# Nanobody variants against a zinc-ribbon domain-containing protein

Our target was a zinc-ribbon domain-containing protein from Bacillota, possibly a single domain of the full protein. The site was a set of strands and neighbouring loops, where hydrophobic side chains lay among charged ones.

Target sequence: MFCTNCGNKLEPDQQFCTQCGSRANNRNIQNNVNNNNQTASSSSNVVWIITTQKKLSLLNIITCYVILYNDRLVLAHLSAELQKAESAKKSAEIKASGIGFFKGSAEMMRYWANYQEKYKTMPISSILAEDPSNIEIPYNMIGELFFQAYTAGDEDDPDRGGILHILLSNGNVIKLKHTISHSNSIKTTLESILGFRARYKK

The starting binder, a 118-residue nanobody: QWQLVESGGGLVQAGGSLRLSCTASGFTFSEYNMGWYRQTAGNEREWVAFITVAGYTEYADSVKGRFTISRDNAKNTVYLQMNSLKPEDTAVYYCATLDFPDFFWSSWGQGTPVTVSS

The two are predicted to dock like this:
């Protein structure tokens, strides 16, 4: 079978696509993907939000926000559809405010520069509803979260790209890229919430 | 040049045991999560087990309780101890790293065939 989101091959019992992190076969929700019988949002304490890029296909790369809570993470995908809808809403708000063209353009740029901040106050159920690819992963379903810091290159060596790989307990791997340089704060945060499941490489 | 070489397969009767080995070279073995996969004729390769850098292990439901994965970083080797073998365990078994970038890991090794007779 193949992932309907990115076309990657899926194992018959695979709950998540290793390339894009999408749920495999939405019609098999009875297989308890993301514990869908629990309707409670986690407490609203977002610990950290990591902005990443997810490669959906050779020519299709989107922003994916990794929203870390104390006991789980959520992947929020900024699909082209979502981005267009959000831009239209914000543009209408700016127009209704009457702040003129140059101030309106600056406000749109500020909005997108800080877009990830909306997740700090959104219920998880609302985040999951924004895009069918969005996914909630309890940490006890993670074998390892590997974070490798971005290192800028020079004329002799290329950049060493930032890596965020999530090895799920069913053997599938979600592969994400980022441009976040080493930070002891990030290292400490990941180790604090994930324990032995976190691996950090400077 | 990176390389993974599987060994230890063979013919065994149902209920028997085998221990597979996979020896790595060309990369820093201790820094990678390792897994075992298997493939039967006419089917896609299926995941069997993994072991992380920290030593955490997980197994496919079909082998849980019968198979044990382990690693020896000093020998650059990952093992699969297979007990209580069944005819449905008949397959070619492969090891792999789980989290290498795709462009560094473009092919599987030869694998090691396991045949479990009734």
């Amino acid at each position: 079978m193949f992932c309907t989101n990115c076309g990657n091959k899926l194992e018959p019992d695979q709950q998540f696509c290793t390339q894009c992190g999408s749920r495999a076969n939405n019609r098999n929700i009875q297989n308890n993907v993301n514990n869908n019988n629990q309707t409670a949002s986690s407490s609203s304490n977002v610990v950290w939000i990591i902005t990443t890029q997810k490669k959906l296909s050779l020519l299709n790369i989107i922003t994916c926000y990794v929203i870390l809570y104390n006991d789980r993470l959520v992947l929020a995908h900024l699909s082209a559809e979502l981005q267009k809808a959000e831009s239209a809403k914000k543009s209408a708000e700016i127009k209704a405010s009457g702040i003129g063209f140059f101030k309106g353009s600056a406000e749109m740029m500020r909005y997108w520069a800080n877009y990830q901040e909306k997740y700090k106050t959104m219920p998880i159920s609302s985040i999951l509803a924004e895009d069918p690819s969005n996914i909630e992963i309890p940490y006890n379903m993670i074998g390892e979260l590997f974070f490798q810091a971005y290192t800028a290159g020079d004329e002799d060596d290329p950049d060493r790209g930032g890596i965020l790989h999530i090895l799920l307990s069913n053997g599938n791997v979600i592969k994400l890229k980022h441009t976040i340089s080493h930070s002891n704060s990030i290292k400490t945060t990941l180790e604090s919430i994930l324990g032995f499941r976190a691996r950090y490489k400077k | 040049q990176w390389q993974l070489v599987e060994s230890g397969g063979g013919l065994v009767q149902a209920g028997g045991s085998l221990r597979l080995s996979c020896t790595a070279s060309g990369f820093t073995f201790s820094e990678y999560n390792m897994g075992w996969y298997r493939q039967t004729a006419g089917n896609e390769r299926e995941w069997v087990a993994f072991i992380t850098v920290a030593g955490y292990t997980e197994y496919a439901d079909s082998v849980k309780g019968r198979f044990t994965i382990s690693r020896d970083n000093a020998k650059n080797t990952v093992y699969l101890q297979m007990n209580s073998l069944k005819p449905e365990d008949t397959a070619v078994y492969y090891c792999a790293t789980l989290d290498f970038p795709d462009f560094f890991w473009s092919s599987w090794g030869q694998g090691t065939p396991v045949t479990v007779s009734s």

Residues are numbered sequentially along each chain, with no antibody scheme. Every structure and outcome you will meet here was predicted by computation, and none was checked by experiment.

At the start, the binder's CDR2 lay over target Gly143 and the stretch around Leu167, with framework Trp47 against target Asn170 and Gly171. CDR1 reached target Glu144, Arg199 and Lys201, and CDR3 extended to His165 and Lys175.

## Pro101Glu

We begin in CDR3, where Pro101Glu replaced a proline that had no lasting contact with the target. Relative to the start, it seemed to favor complex formation and was carried forward. The glutamate formed a salt bridge with target Lys177, although the gain may have come from freeing the backbone of proline's constraint.

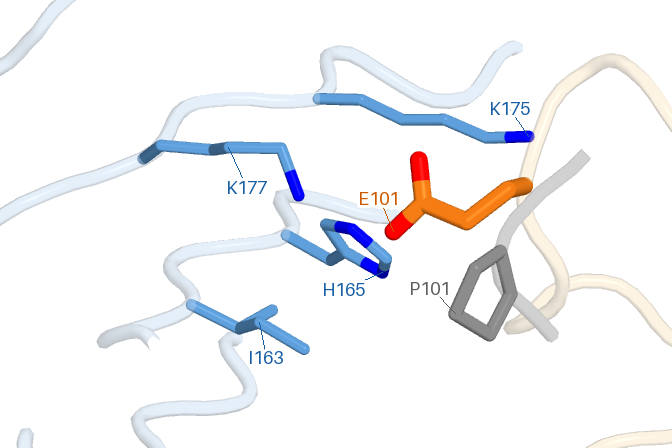
Pro101Glu, with the old side chain gray, the new one orange, and target Ile163, His165, Lys175 and Lys177 blue. Each close-up shows one of several predicted models, with close polar atoms joined by dashes; only those that persist from model to model count as bonds in the text.

## Glu58Ser

In CDR2, Glu58Ser shortened a side chain that rested against target Ser169. Predicted affinity improved greatly, and this became the best design so far. The serine kept the contact and added a hydrogen bond to the Ser169 backbone. A small, neutral donor probably suited that loop better than a long acid.

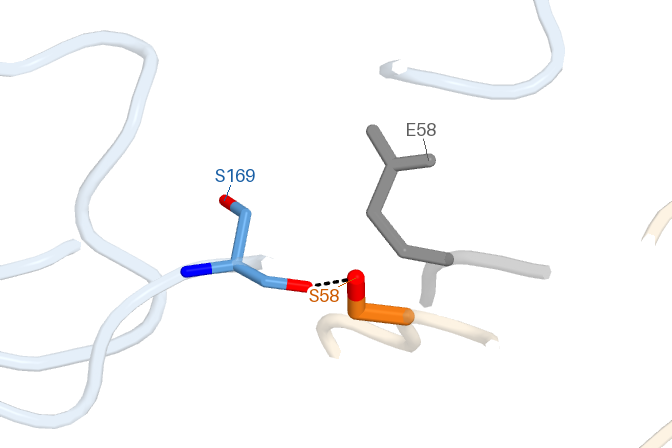
Glu58Ser beside target Ser169.

## Ser58Asn and Leu98Gly

Ser58Asn changed that hydrogen-bonding serine, while Leu98Gly removed a CDR3 side chain that grazed target Leu167, Gly171 and Val173. The computed verdict was detrimental, and neither was kept.

Asn58 preserved the serine's contacts, but Gly98 held none. The binder shifted, bringing its Phe104 and Trp105 onto the target and losing bonds to target Arg199 and Lys175. Glycine may have loosened the loop, though this trial could not separate the replacements.

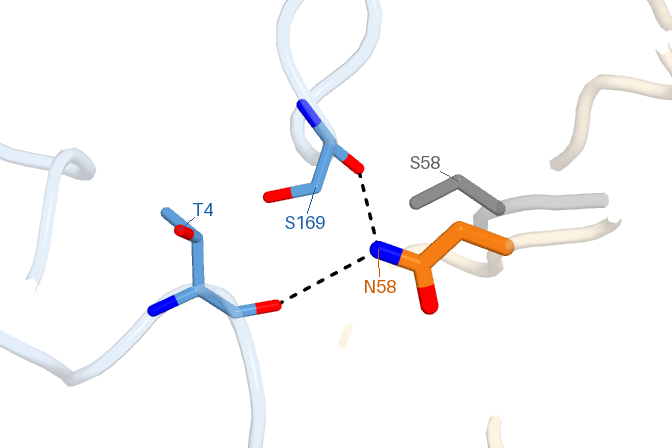
Ser58Asn with target Thr4 and Ser169.

## Phe100Pro

Phe100Pro replaced a CDR3 residue that made a backbone hydrogen bond to target Lys175. Against the best design so far, complex formation seemed unaffected, and the replacement was set aside. In a shifted pose, the proline met target Phe146 and made a backbone hydrogen bond to His165, while binder Glu101 paired with target Lys201. Losing the Lys175 bond and binder Asp99's salt bridge to target Arg199 may have offset these gains.

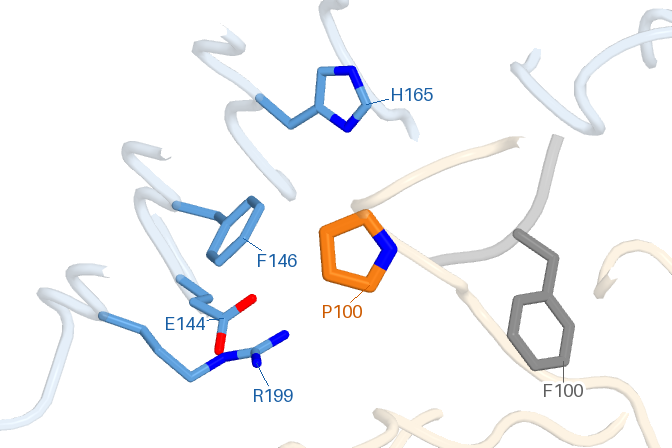
Phe100Pro near target Glu144, Phe146, His165 and Arg199, with the old binder overlaid on the new pose.

## Phe104Glu

Phe104Glu put an acid at a CDR3 position with no regular target partner. Predicted affinity stayed about level, so Phe104 remained. The glutamate formed a salt bridge with target Lys175, but the binder moved and its Asp99 parted from target Arg199. This looked like another even exchange.

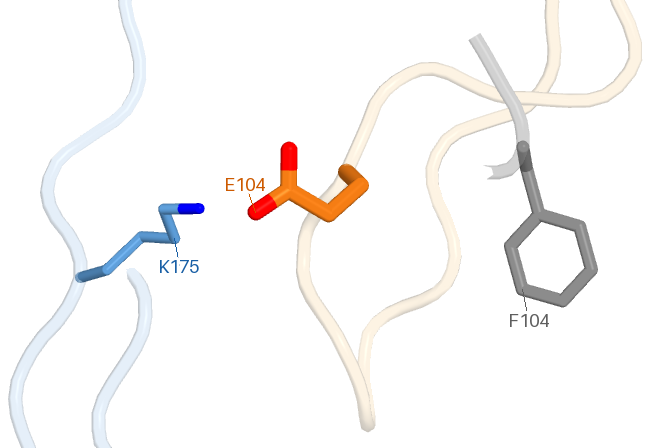
Phe104Glu and target Lys175, with the old binder overlaid on the new pose.

## Phe50Gly

Back in CDR2, Phe50Gly removed a ring that lay across target Gly143, Leu167, Leu168, Ser169 and Gly171. The variant was predicted to be strongly detrimental and was dropped. It could not be placed reliably on the target, presumably because glycine left that broad patch uncovered.

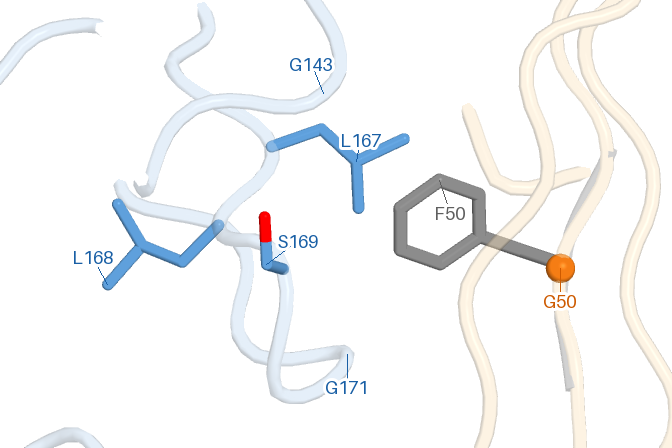
Phe50Gly superimposed on the earlier pose, with target Gly143, Leu167, Leu168, Ser169 and Gly171.

## Asn33Asp

In CDR1, Asn33Asp altered a residue that hydrogen-bonded to target Glu144 and touched Leu167. Compared with the best design so far, it seemed to disfavor complex formation severely, so Asn33 stayed. No dependable binding arrangement emerged. Aspartate has nearly the same shape, but it likely confronted Glu144 with a negative charge where there had been a donor.

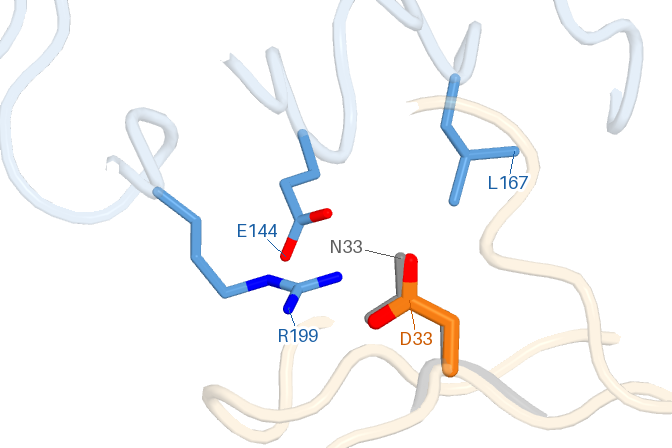
Asn33Asp superimposed on the earlier pose, with target Glu144, Leu167 and Arg199.

## Thr52Val and Ser58Thr

Thr52Val changed a CDR2 residue that lightly brushed target Gly143, Glu144 and Leu167, and Ser58Thr changed the partner of target Ser169. Predicted affinity fell sharply, and both were discarded. The binder's position became uncertain. Losing a hydroxyl at 52 or adding a methyl at 58 could each have been responsible.

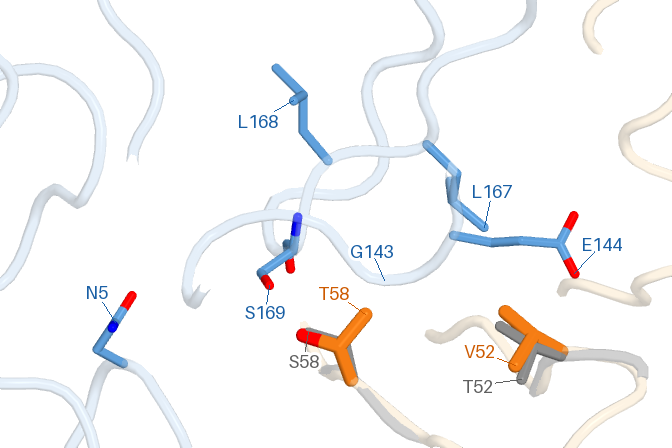
Thr52Val and Ser58Thr superimposed on the earlier pose, near target residues including Gly143, Glu144, Leu167 and Ser169.

## Thr52Leu and Phe100Tyr

Thr52Leu enlarged the same lightly engaged threonine, while Phe100Tyr added a hydroxyl to the residue bonded to target Lys175. The computed verdict was strongly detrimental, and neither went forward. With no trustworthy pose, contacts could not explain it. Two unfavorable pairs now shared the loss of Thr52, which hinted at a role for it without isolating one.

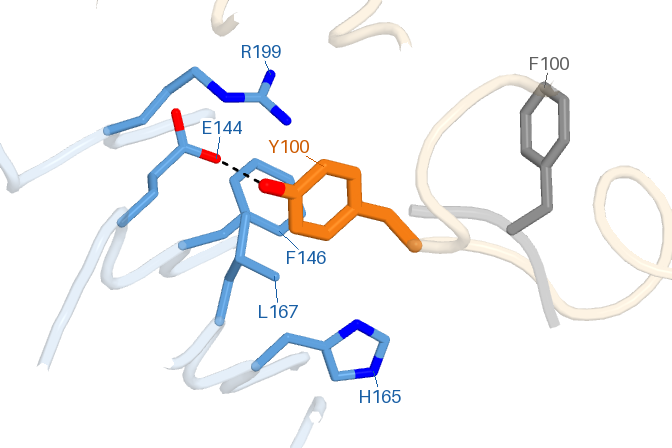
Phe100Tyr with target Glu144, Phe146, His165, Leu167 and Arg199.

## Tyr56Phe

Tyr56Phe took the hydroxyl off a CDR2 ring lying against target Gly143 and Phe196. It seemed to leave complex formation unchanged, and tyrosine was retained. Phenylalanine made the same contacts, suggesting that the ring did the work.

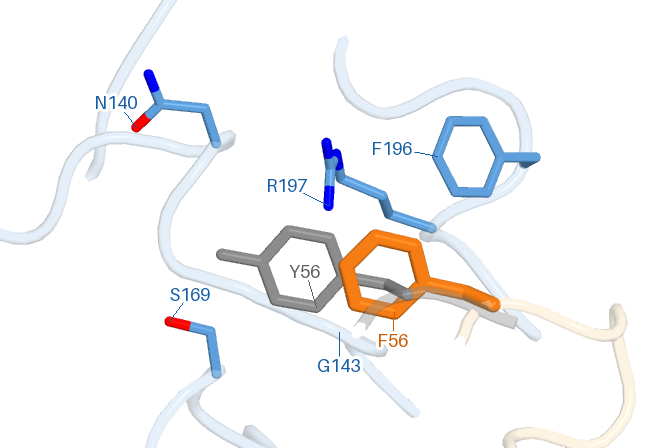
Tyr56Phe among target Asn140, Gly143, Ser169, Phe196 and Arg197.

## Leu98Lys

Leu98Lys put a charge in place of the leucine that skimmed target Leu167, Gly171 and Val173. Expected affinity hardly departed from the best design so far, which kept its leucine. The lysine leaned on Leu167, while binder Phe100 lost its bond to target Lys175. Lysine's long hydrocarbon stem probably stood in for leucine.

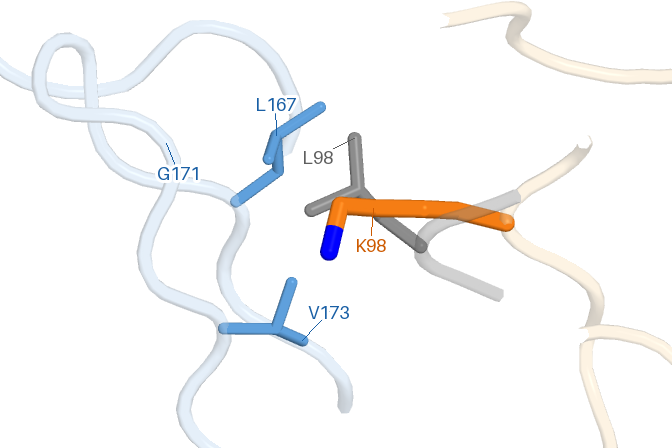
Leu98Lys beside target Leu167, Gly171 and Val173.

## Glu101Met

Glu101Met removed the binder charge paired with target Lys177. The change was predicted to be inconsequential, and glutamate stayed. Methionine found no stable partner, and the pose moved. So the salt bridge looked dispensable, and the earlier gain here more likely came from removing proline.

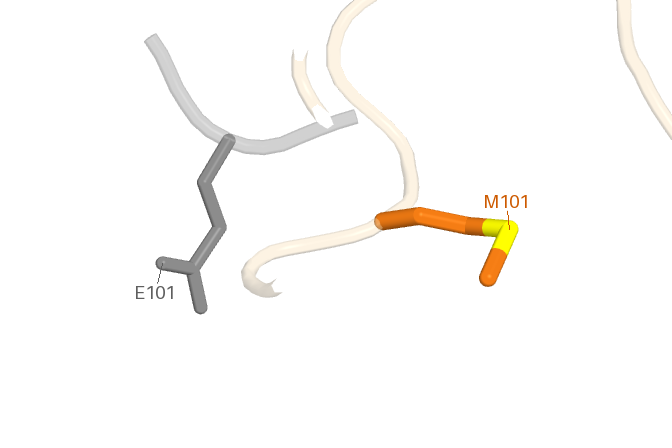
Glu101Met, with the old binder overlaid on the new pose and no target residue near enough to draw.

## Phe50Asp

Phe50Asp put a short acid where the binder's ring covered target Gly143 and the Leu167 stretch. Relative to the best design so far, it seemed to disfavor complex formation heavily and was dropped. No convincing pose was found. Aspartate probably covered too little surface, and burying its charge would be costly.

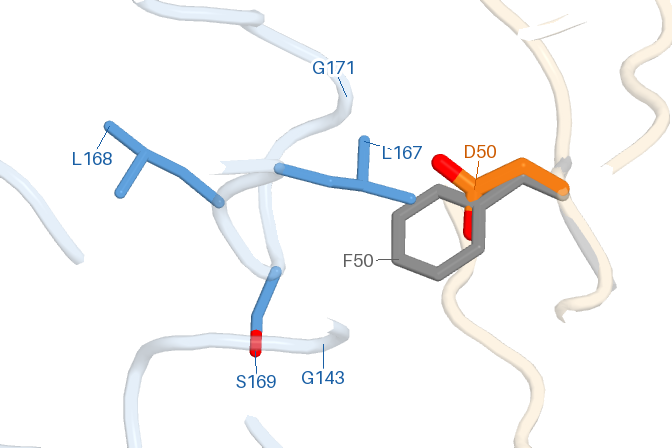
Phe50Asp superimposed on the earlier pose, with target Gly143, Leu167, Leu168, Ser169 and Gly171.

## Phe50Val and Val53Ile

Phe50Val exchanged that ring for a smaller hydrophobic group, and Val53Ile lengthened a CDR2 residue touching target Arg199. Predicted affinity declined steeply, and neither was kept. Ile53 still met Arg199, but Val50 reached only Leu167, and the shifted binder's Tyr56 left target Phe196. Loss of the ring was the likelier cause, given the other replacements at 50, though Ile53 may have contributed.

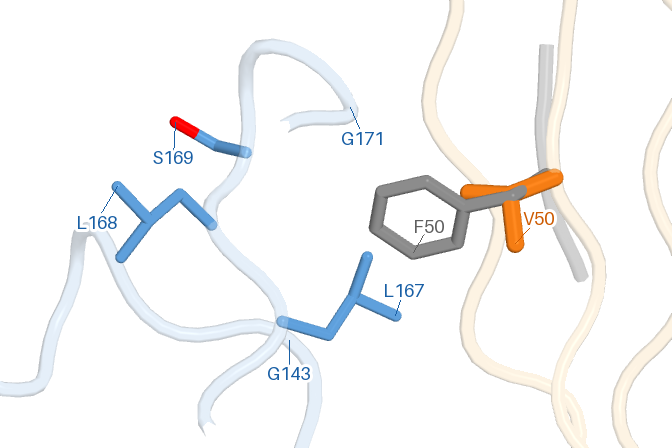
Phe50Val with target Gly143, Leu167, Leu168, Ser169 and Gly171.

## Phe100Pro and Phe103Tyr

Phe100Pro again replaced the partner of target Lys175, now alongside Phe103Tyr, at a CDR3 position without persistent target contact. The computed verdict was beneficial, making this the best design so far.

The pose shifted, and Tyr103 hydrogen-bonded to target Glu144 while nestling against Phe146, His165, Ile166, Leu167, Val173 and Lys175. Pro100 touched target Phe146 and Arg199 and made a backbone hydrogen bond to His165. Binder Glu101 paired with target Lys201, and binder Asp102 made a backbone hydrogen bond to Lys175. Binder Asp99 gave up its Arg199 salt bridge but escaped the like charge of Glu144.

Recall that Phe100Pro alone had changed little. The tyrosine therefore appeared to make the difference, perhaps by anchoring its ring through the hydroxyl, although it may have needed the proline.

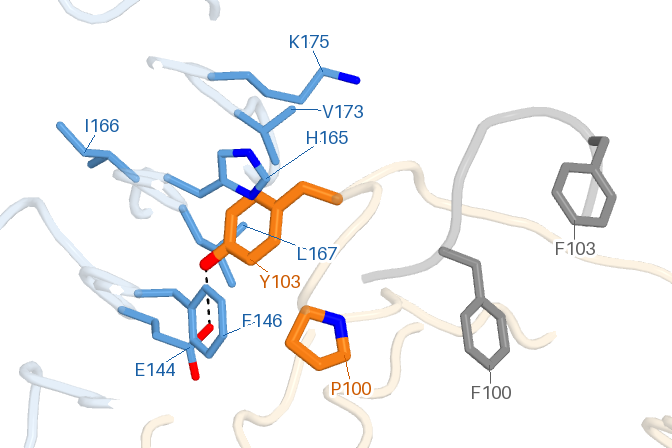
Phe100Pro and Phe103Tyr near target residues including Glu144, Phe146, His165 and Leu167, with the old binder overlaid on the new pose.

## Leu98Gly

In this rearranged loop, Leu98Gly removed a side chain that now sat against target Leu167 and Val173. It seemed to disfavor complex formation strongly, so leucine remained. The variant had no reliable placement. Since lysine had been tolerated earlier, the likely problem was lost hydrocarbon bulk, added flexibility, or both.

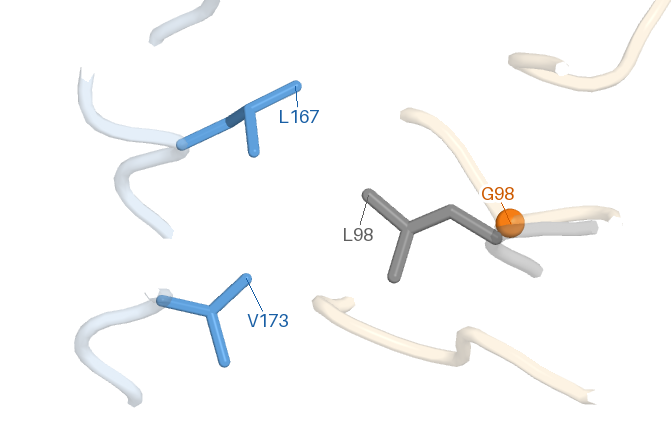
Leu98Gly superimposed on the earlier pose, with target Leu167 and Val173.

## Asn33Val and Trp105Phe

Asn33Val replaced a hydrogen-bond partner of target Glu144. With it, Trp105Phe replaced a CDR3 residue that touched target Leu167 and hydrogen-bonded to the Gly171 backbone. Predicted affinity dropped far below the best design so far, and both were discarded. Val33 touched Leu167, while Phe105 kept no firm contact. Neither side chain can donate a hydrogen bond, so either loss might explain the decline.

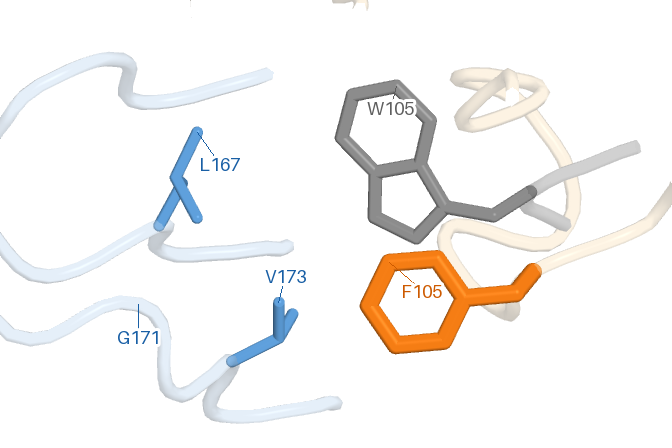
Trp105Phe with target Leu167, Gly171 and Val173.

## The design with Glu58Ser, Phe100Pro, Pro101Glu and Phe103Tyr

The best design overall carried these four replacements. It ranked far above the start, with a confidently predicted interface.

Its sequence: QWQLVESGGGLVQAGGSLRLSCTASGFTFSEYNMGWYRQTAGNEREWVAFITVAGYTSYADSVKGRFTISRDNAKNTVYLQMNSLKPEDTAVYYCATLDPEDYFWSSWGQGTPVTVSS

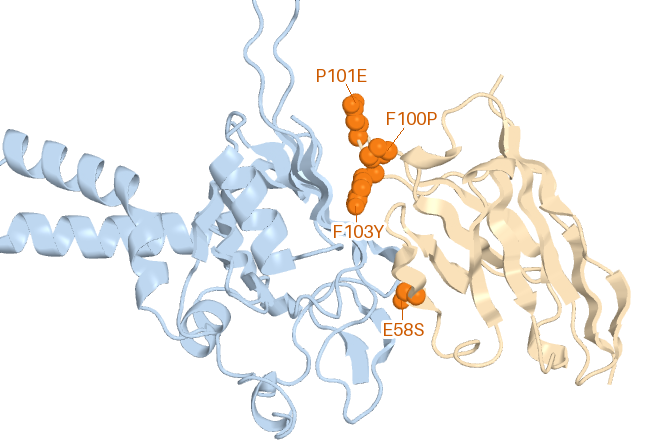
The whole final complex, with the target pale blue, the binder pale orange and side chains that differ from the start as orange spheres.

So what did this target want from a binder? The predictions favored broad cover around target Leu167, from an aromatic ring at binder position 50 and a side chain with hydrocarbon length at 98. They also favored neutral hydrogen-bond donors: serine at 58 for the target's Ser169 backbone, and asparagine at 33 and tyrosine at 103, accompanied by Pro100, for its Glu144. Binder Thr52 and Trp105 looked worth keeping, though they were only changed in pairs.

Position 56 accepted either ring tried, and salt bridges from 101 or 104 offered little predicted advantage. The predictions argued against shrinking Phe50, putting glycine at 98 or proline at 101, and placing an acid at 58 or, opposite target Glu144, at 33.